Reading a binding site on an NTF2-like protein, one mutation at a time

The target has only one tryptophan, and it lies in the binding site studied here, among greasy strand residues with several acidic side chains nearby. The target is a nuclear transport factor 2 family protein from Chryseobacterium, and the binder is a nanobody. Every structure and every binding outcome below is computed; nothing has been measured. Numbering runs sequentially along each chain.

Target sequence: MKNADTIMIKSVFADNAILQTITKSDVVKTEKLQNFLSSFSKLSKNDADEKIKFEAINIDGNLASVFTPYEFYYKGKFSHCGANSFQLVKQNNVWKIQYLIDTRRTNCNK
Starting binder: QVQLVESGGGLVQAEGSLRLSCLVSGDFLLALKMGWYRQAPGKQREFVARISILLFTKYADSVRGRFTISKDNSKKTLYLQMGSLQPEDTAVYYCRLEQLGGYWGQGTQVTVSS

Co-folded model of the target and the binder:
Amino acid sequence: MKNADTIMIKSVFADNAILQTITKSDVVKTEKLQNFLSSFSKLSKNDADEKIKFEAINIDGNLASVFTPYEFYYKGKFSHCGANSFQLVKQNNVWKIQYLIDTRRTNCNK
Amino acid sequence: QVQLVESGGGLVQAEGSLRLSCLVSGDFLLALKMGWYRQAPGKQREFVARISILLFTKYADSVRGRFTISKDNSKKTLYLQMGSLQPEDTAVYYCRLEQLGGYWGQGTQVTVSS
């Protein structure tokens, strides 16, 4: 991944943005933004598709809440599903991710 | 009201380049999942590229390595940078908001001459 791609993906996150995942053991793990950027670089080279089932969106001024259940495909093959819960903030006329927490599972009937 | 307005199409020689733009009404909507599709005469509309909220991208095999989808939130614009264009890329190109039920722009014509 080139520095330009890393700069672009980092630009969608607010300063001090928090990224978390709820694991199968019901533990909330915080992911460092750097680790996400590294994973993103590898995924974007290999065709990553996040199919959104529906969305719930609420906006109040410079705050937006976005909830998106999803299925994630990697190299055209199903990988996992879950939901993304975003809190977006508008800063200097640009919307950025302030907080992201997601779930991940392979049994998508739940 | 969702409005998507494509521009940047035109006539270009084979192996040439174009950048398509899609102006999106409201700055928040561009933060959502967006895509590009195309329709050649006599063919069904086909997927070209998609970009997610987290900027994950997917491309159709026919354009992978030649086209790049991107967005600029400050300009409220989705882009499709098209390189190494071939006559087979001739089509009307459509911008799409992939969420909120799906919305289409009116399209911009790209014609690639041999």

That tryptophan is Trp95. In the starting model, binder Phe28 in CDR1 lies against it and against target Ile57, Ile59, Ala64, Val66 and Leu88. CDR2 covers a second greasy area with Leu55 and Phe56, while binder Lys33, Arg50, Lys58 and Arg64 face the acidic residues Asp47 and Asp49. Each round changes the parent sequence, meaning the best design so far.

1. With R50N, is binding to the target tightened or loosened? Tightened, by prediction, and N50 joins the parent sequence. Arg50, in CDR2, forms a salt bridge with target Asp49; the shorter, neutral Asn50 makes no steady contact. Binder Lys33 still pairs with Asp49, so one positive partner may be enough there. The contacts alone don't show why losing the other one helps.

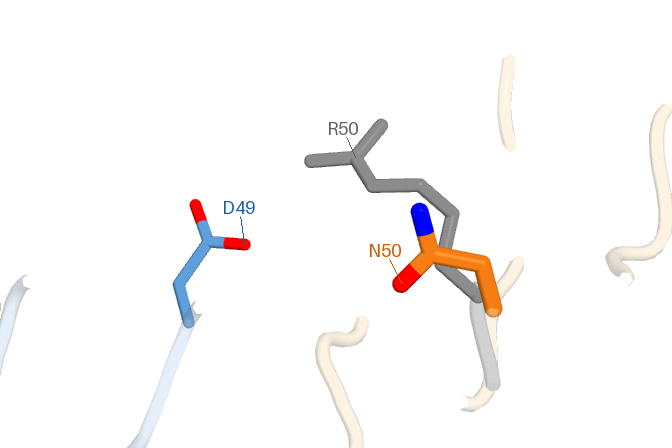
Close-up of R50N with target Asp49: the old side chain is gray, the new one orange and the target's residue blue. Dashes in these pictures mark polar contacts in a single prediction; the text counts only contacts that most of the models share.

2. Does L100R cost us anything in binding to the target? Yes, binding is predicted to weaken, so Leu100 stays. In CDR3, Leu100 lies against target Ile57, and its backbone hydrogen-bonds to Glu55. Arg100 holds neither contact, despite the acidic neighbor. A likely reason is that a long, charged side chain is a poor match for greasy Ile57.

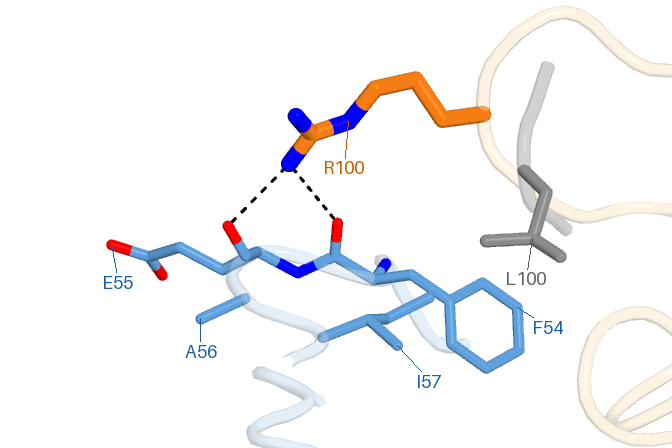
Close-up of L100R with target Phe54, Glu55, Ala56 and Ile57.

3. Does A31G make this a better binder? No, a worse one is predicted, and the parent sequence is unchanged. Ala31, in CDR1, only grazes target Leu88 and Trp95, and Gly31 loses even that. The whole pose shifts: Lys33 gives up its hydrogen bond to the backbone of Glu50, and Leu100 its backbone bond to Glu55. Glycine's extra flexibility may contribute.

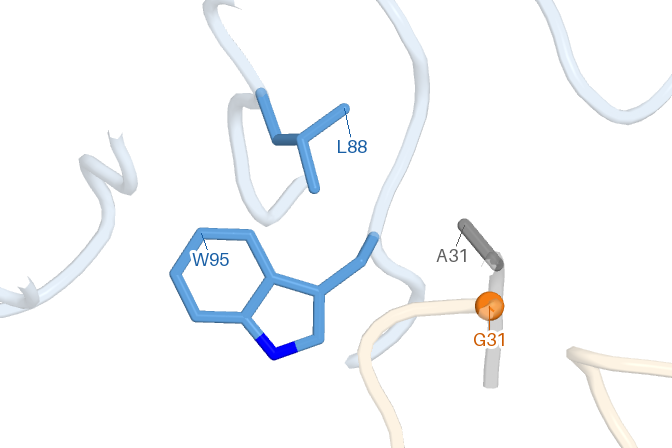
Close-up of A31G with target Leu88 and Trp95.

4. Should we expect L100H to boost binding? No, the prediction is a decline, and Leu100 remains. Like arginine before it, His100 loses the backbone hydrogen bond to Glu55, and it keeps only a light touch on Ile57. Histidine is more polar than leucine, which probably suits this greasy neighbor less well.

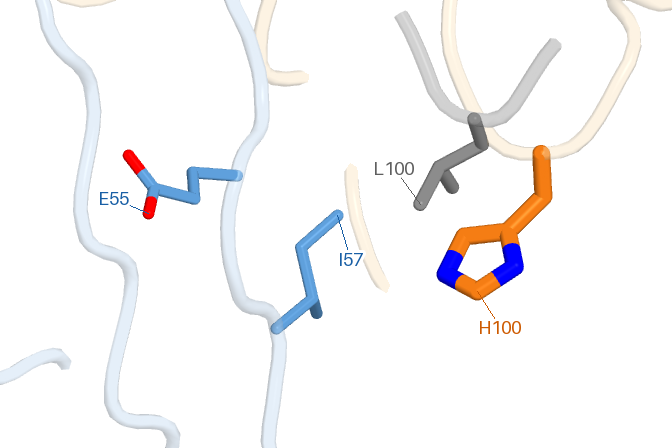
Close-up of L100H with target Glu55 and Ile57.

5. Is the L55F variant a poorer binder of the target than the parent sequence? Yes, and by a large margin in the predictions, so Leu55 is kept. This CDR2 residue nestles among target Met8, Ile9, Val12 and Phe40. Phe55 meets the same four, so the contact list doesn't explain the drop. Perhaps the bulkier ring is simply a tighter squeeze.

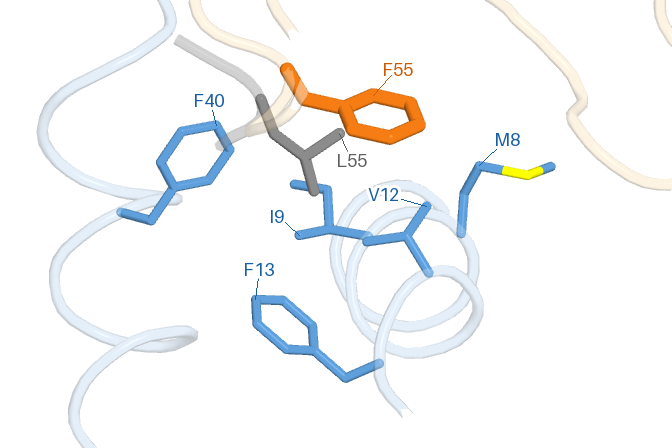
Close-up of L55F with target Met8, Ile9, Val12, Phe13 and Phe40.

6. Would I53Y be a gain or a loss for binding to the target? A large loss, as modelled, and Ile53 stays. Ile53, in CDR2, rests on target Phe86. Tyr53 keeps that contact and adds Ile52 and Glu50, with a hydrogen bond to the latter. Yet the pose shifts: neighboring Leu54 comes away from Phe86 and Leu100 of the target, and Lys33 loses its bond to the backbone of Glu50. The larger side chain may be displacing its neighbors.

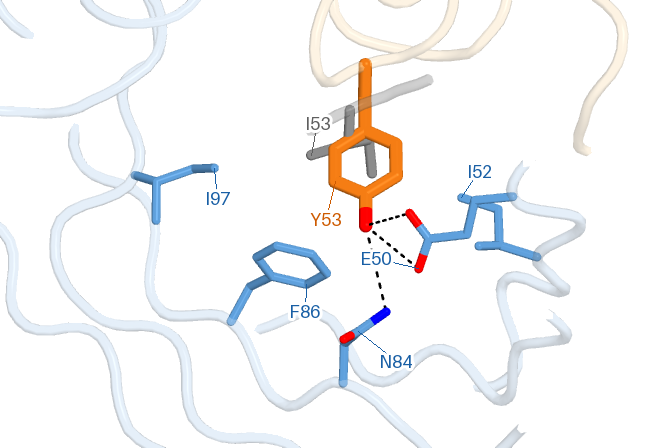
Close-up of I53Y with target Glu50, Ile52, Asn84, Phe86 and Ile97.

7. With T57S, is binding to the target tightened or loosened? Loosened, the predictions say, so Thr57 is retained. At the end of CDR2, Thr57 skims target Asp47 and Ala48; Ser57 skims Asn46 and Ala48 instead. Leu54 even gains contact with Phe36. Serine lacks threonine's methyl group, which may matter, but the contacts offer little explanation.

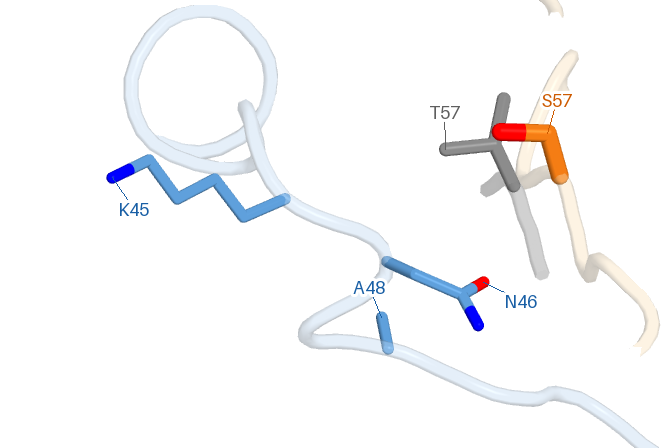
Close-up of T57S with target Lys45, Asn46 and Ala48.

8. Does D27G cost us anything in binding to the target? No, it is predicted to gain binding, and G27 enters the parent sequence beside N50. This looks odd at first, because CDR1 Asp27 gives up a salt bridge with target Lys90 and Gly27 merely brushes Trp95. Elsewhere, Phe56 reaches Glu50, Gln99 trades Glu55 for Ile52, and the Asn73 side chain hydrogen-bonds to the backbone of Trp95. One possibility is that a very small residue sits more easily here.

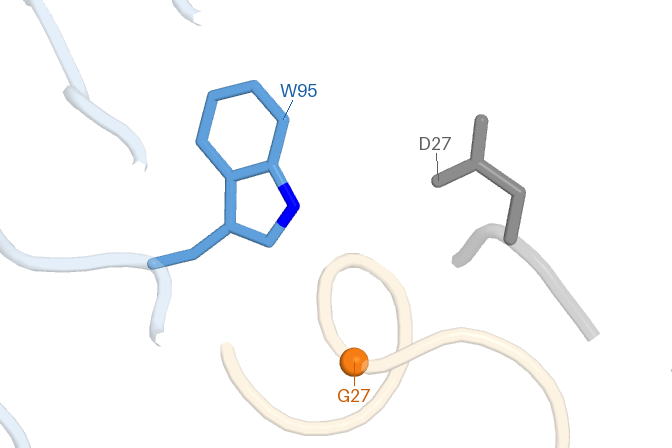
Close-up of D27G with target Trp95, the old binder laid onto the new pose.

9. Does G27V make this a better binder? No, a much worse one is predicted, and Gly27 stays. Val27 finds no steady contact of its own. Around it, Phe28 loses Val66, Leu32 loses Ile57 and Phe56 loses Phe36, though Leu30 picks up Trp95. Valine is uncharged, as glycine is, so lacking a charge is not enough; its added bulk may be what disturbs the loop.

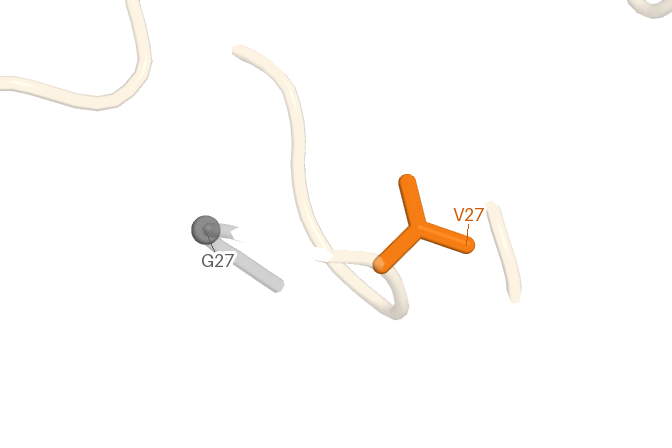
Close-up of G27V, the old binder laid onto the new pose, with no target residue near enough to be drawn.

10. Should we expect L32I to boost binding? No, expect a steep decline in the predictions; Leu32 remains. In CDR1, Leu32 leans on target Ile57, and Ile32 does not. Further away, Thr57 loses a backbone-to-backbone hydrogen bond with Ala48, and Phe56 loses Phe36. The two side chains are equally greasy and equal in size, so the difference in branching may decide whether Ile57 is reached.

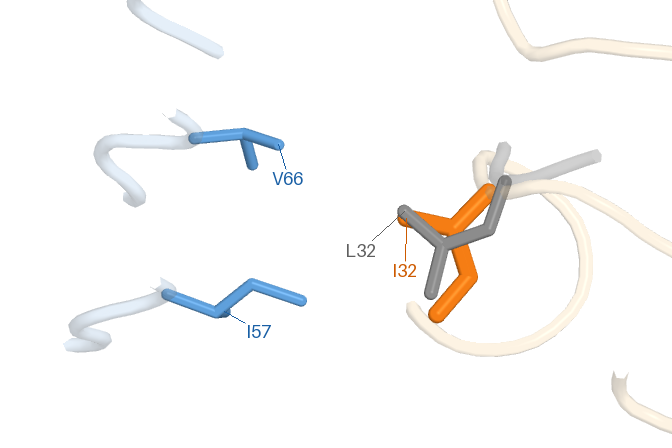
Close-up of L32I with target Ile57 and Val66.

11. Is the K33R variant a poorer binder of the target than the parent sequence? Yes, a far poorer one is predicted, and Lys33 is kept. Lys33 forms a salt bridge with Asp49 and hydrogen-bonds to the backbone of Glu50. Arg33 keeps the second bond and touches Ile52, but the salt bridge is gone. The charge is the same, so the larger head group of arginine probably fits this spot less well.

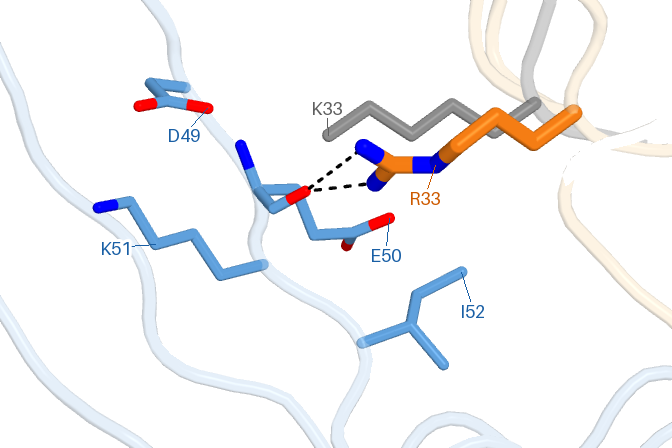
Close-up of K33R with target Asp49, Glu50, Lys51 and Ile52.

12. Would F56L be a gain or a loss for binding to the target? A large loss, by prediction, so Phe56 stays. This CDR2 ring touches target Phe36, Leu43, Ala48, Glu50 and Phe72. Leu56 keeps none of those and settles on Phe40 alone. Lys33 also loses its salt bridge with Asp49. Leucine is greasy too, but smaller and not aromatic, and it seems unable to cover the same ground.

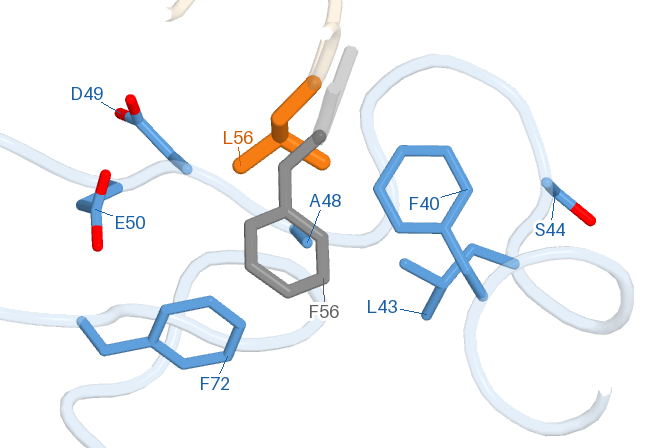
Close-up of F56L with target Phe40, Leu43, Ser44, Ala48, Asp49, Glu50 and Phe72.

13. With L55M, is binding to the target tightened or loosened? Loosened, in the model's view, and Leu55 remains. Met55 touches the same Met8, Ile9, Val12 and Phe40 that Leu55 does. The changes lie nearby: framework residue Asn73 loses its hydrogen bonds to Ser11, and Lys71 leaves Met8. Methionine's longer, more flexible chain may fit less snugly, though the contacts don't prove it.

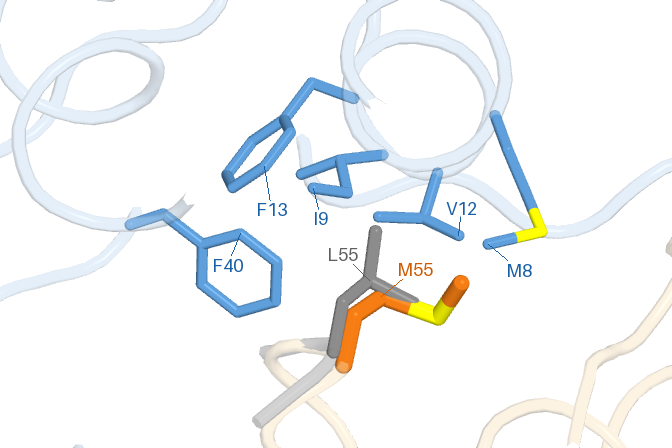
Close-up of L55M with target Met8, Ile9, Val12, Phe13 and Phe40.

14. Does G27H cost us anything in binding to the target? Yes, a great deal is predicted to be lost, and Gly27 stays. His27 makes no steady contact. Meanwhile Lys33 loses its salt bridge with Asp49, Leu32 loses Ile57, and Leu54 loses the target's Leu100. As with valine, a side chain larger than glycine's appears unwelcome here.

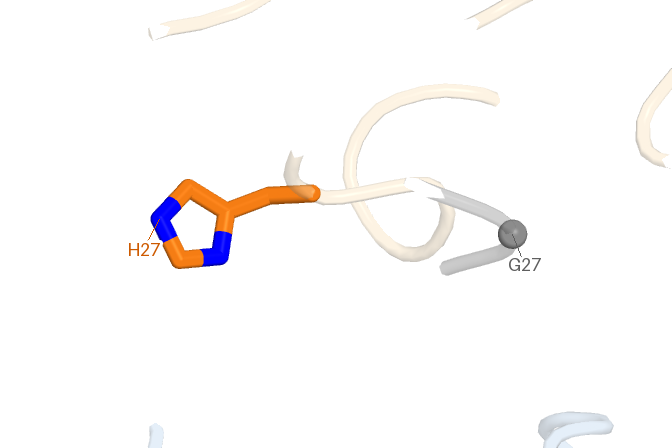
Close-up of G27H, the old binder laid onto the new pose, with no target residue near enough to be drawn.

15. Does L55G make this a better binder? No, it is predicted to be a much worse one, and Leu55 is kept. Gly55 only grazes Met8, Ile9 and Phe40, where leucine fills the space between them. Phe56 also lets go of Phe36 and Glu50. Removing a greasy side chain from a greasy pocket most likely leaves it poorly filled.

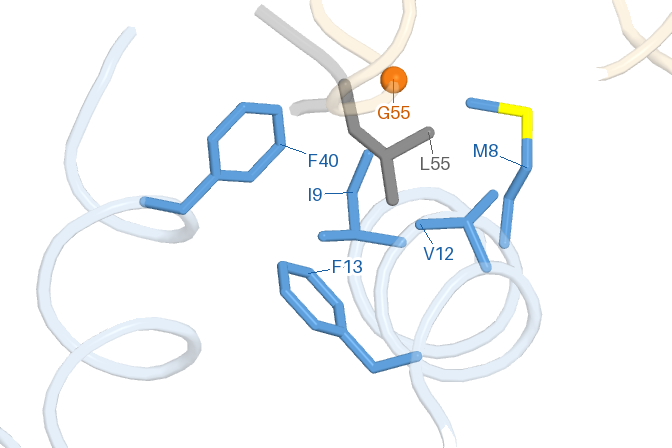
Close-up of L55G with target Met8, Ile9, Val12, Phe13 and Phe40.

16. Should we expect Q99R to boost binding? No, a sharp decline is predicted, and Gln99 stays. In CDR3, Gln99 rests on target Ile52 and hydrogen-bonds to Glu55. Arg99 makes a salt bridge with Glu55, but leaves Ile52. Far from the change, Arg64 loses its salt bridge with Asp47 and Thr57 its backbone bond to Ala48. The new charge pair evidently doesn't make up for the rest, perhaps because arginine is too bulky here.

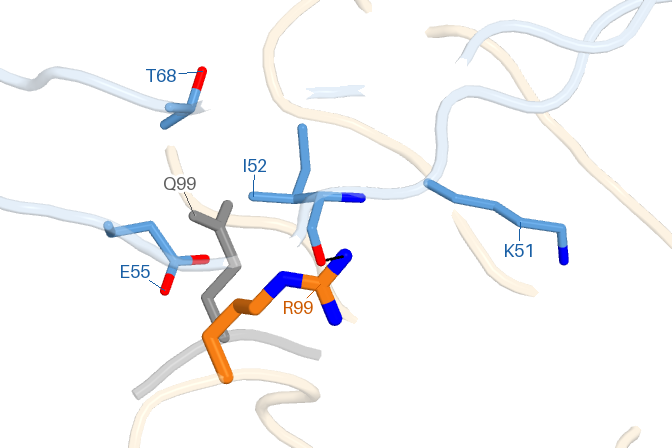
Close-up of Q99R with target Lys51, Ile52, Glu55 and Thr68.

17. Is the T57N variant a poorer binder of the target than the parent sequence? Yes, by a wide margin in the predictions, and Thr57 remains. Thr57 now shares a backbone-to-backbone hydrogen bond with target Ala48; Asn57 loses it and only skims Lys45 and Ala48. Tyr59 loses its backbone bond to Asp47, and Phe56 comes off Phe36 and Glu50. Asparagine's larger, more polar side chain may unsettle this edge.

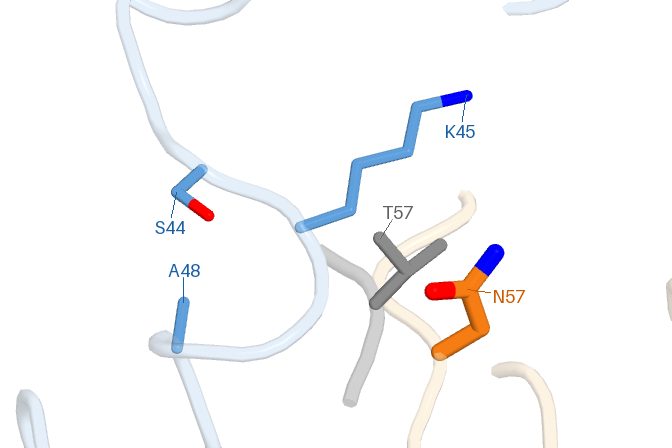
Close-up of T57N with target Ser44, Lys45 and Ala48.

18. Would L32R be a gain or a loss for binding to the target? A large loss, as predicted, so Leu32 stays. Arg32 swaps the greasy contact with Ile57 for a salt bridge with Glu55, and the pose shifts. Leu30 gains Val12, Leu88 and Trp95, but the backbone bonds of Thr57 to Ala48 and Tyr59 to Asp47 disappear. A charged side chain is probably a poor replacement beside Ile57.

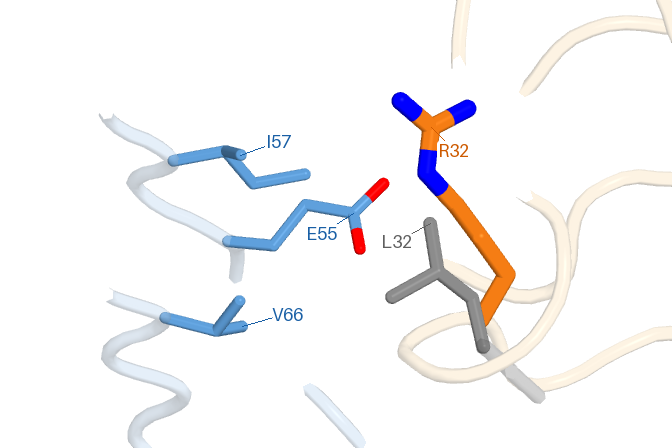
Close-up of L32R with target Glu55, Ile57 and Val66.

The best design overall is therefore the starting nanobody with D27G/R50N, predicted to bind far better than the start.

Final binder: QVQLVESGGGLVQAEGSLRLSCLVSGGFLLALKMGWYRQAPGKQREFVANISILLFTKYADSVRGRFTISKDNSKKTLYLQMGSLQPEDTAVYYCRLEQLGGYWGQGTQVTVSS

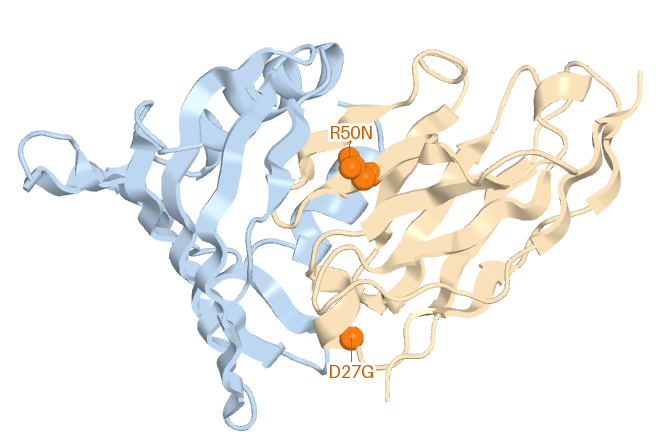
The whole final complex, with the target pale blue, the binder pale orange and the side chains that differ from the start shown as orange spheres.

What does this target want from a binder? The predictions favor greasy side chains of the right shape in the middle of the interface. Position 55 favors leucine among target Met8, Ile9, Val12 and Phe40: glycine, methionine and phenylalanine all fare worse. Position 56 favors phenylalanine over leucine, and position 53 isoleucine over tyrosine. Positions 32 and 100, both near Ile57, favor leucine over every replacement tried. Phe28 makes the broad contact around Trp95, but no round tests it.

Charge needs care. Lysine at 33 is preferred to arginine, apparently for its salt bridge with Asp49. Elsewhere, adding arginine near Glu55, at 32, 99 or 100, is predicted to hurt, even when a salt bridge forms. Removing the charged residues at 27 and 50 helps, although the contacts don't fully say why. Position 27 favors glycine over aspartate, valine and histidine; at 50, only asparagine has been compared with arginine.

At the edges, threonine at 57 is favored over serine and asparagine, and alanine at 31 over glycine. The broader lesson is to avoid judging a mutation by its new contacts alone: a fresh hydrogen bond or salt bridge can come with losses elsewhere in the interface.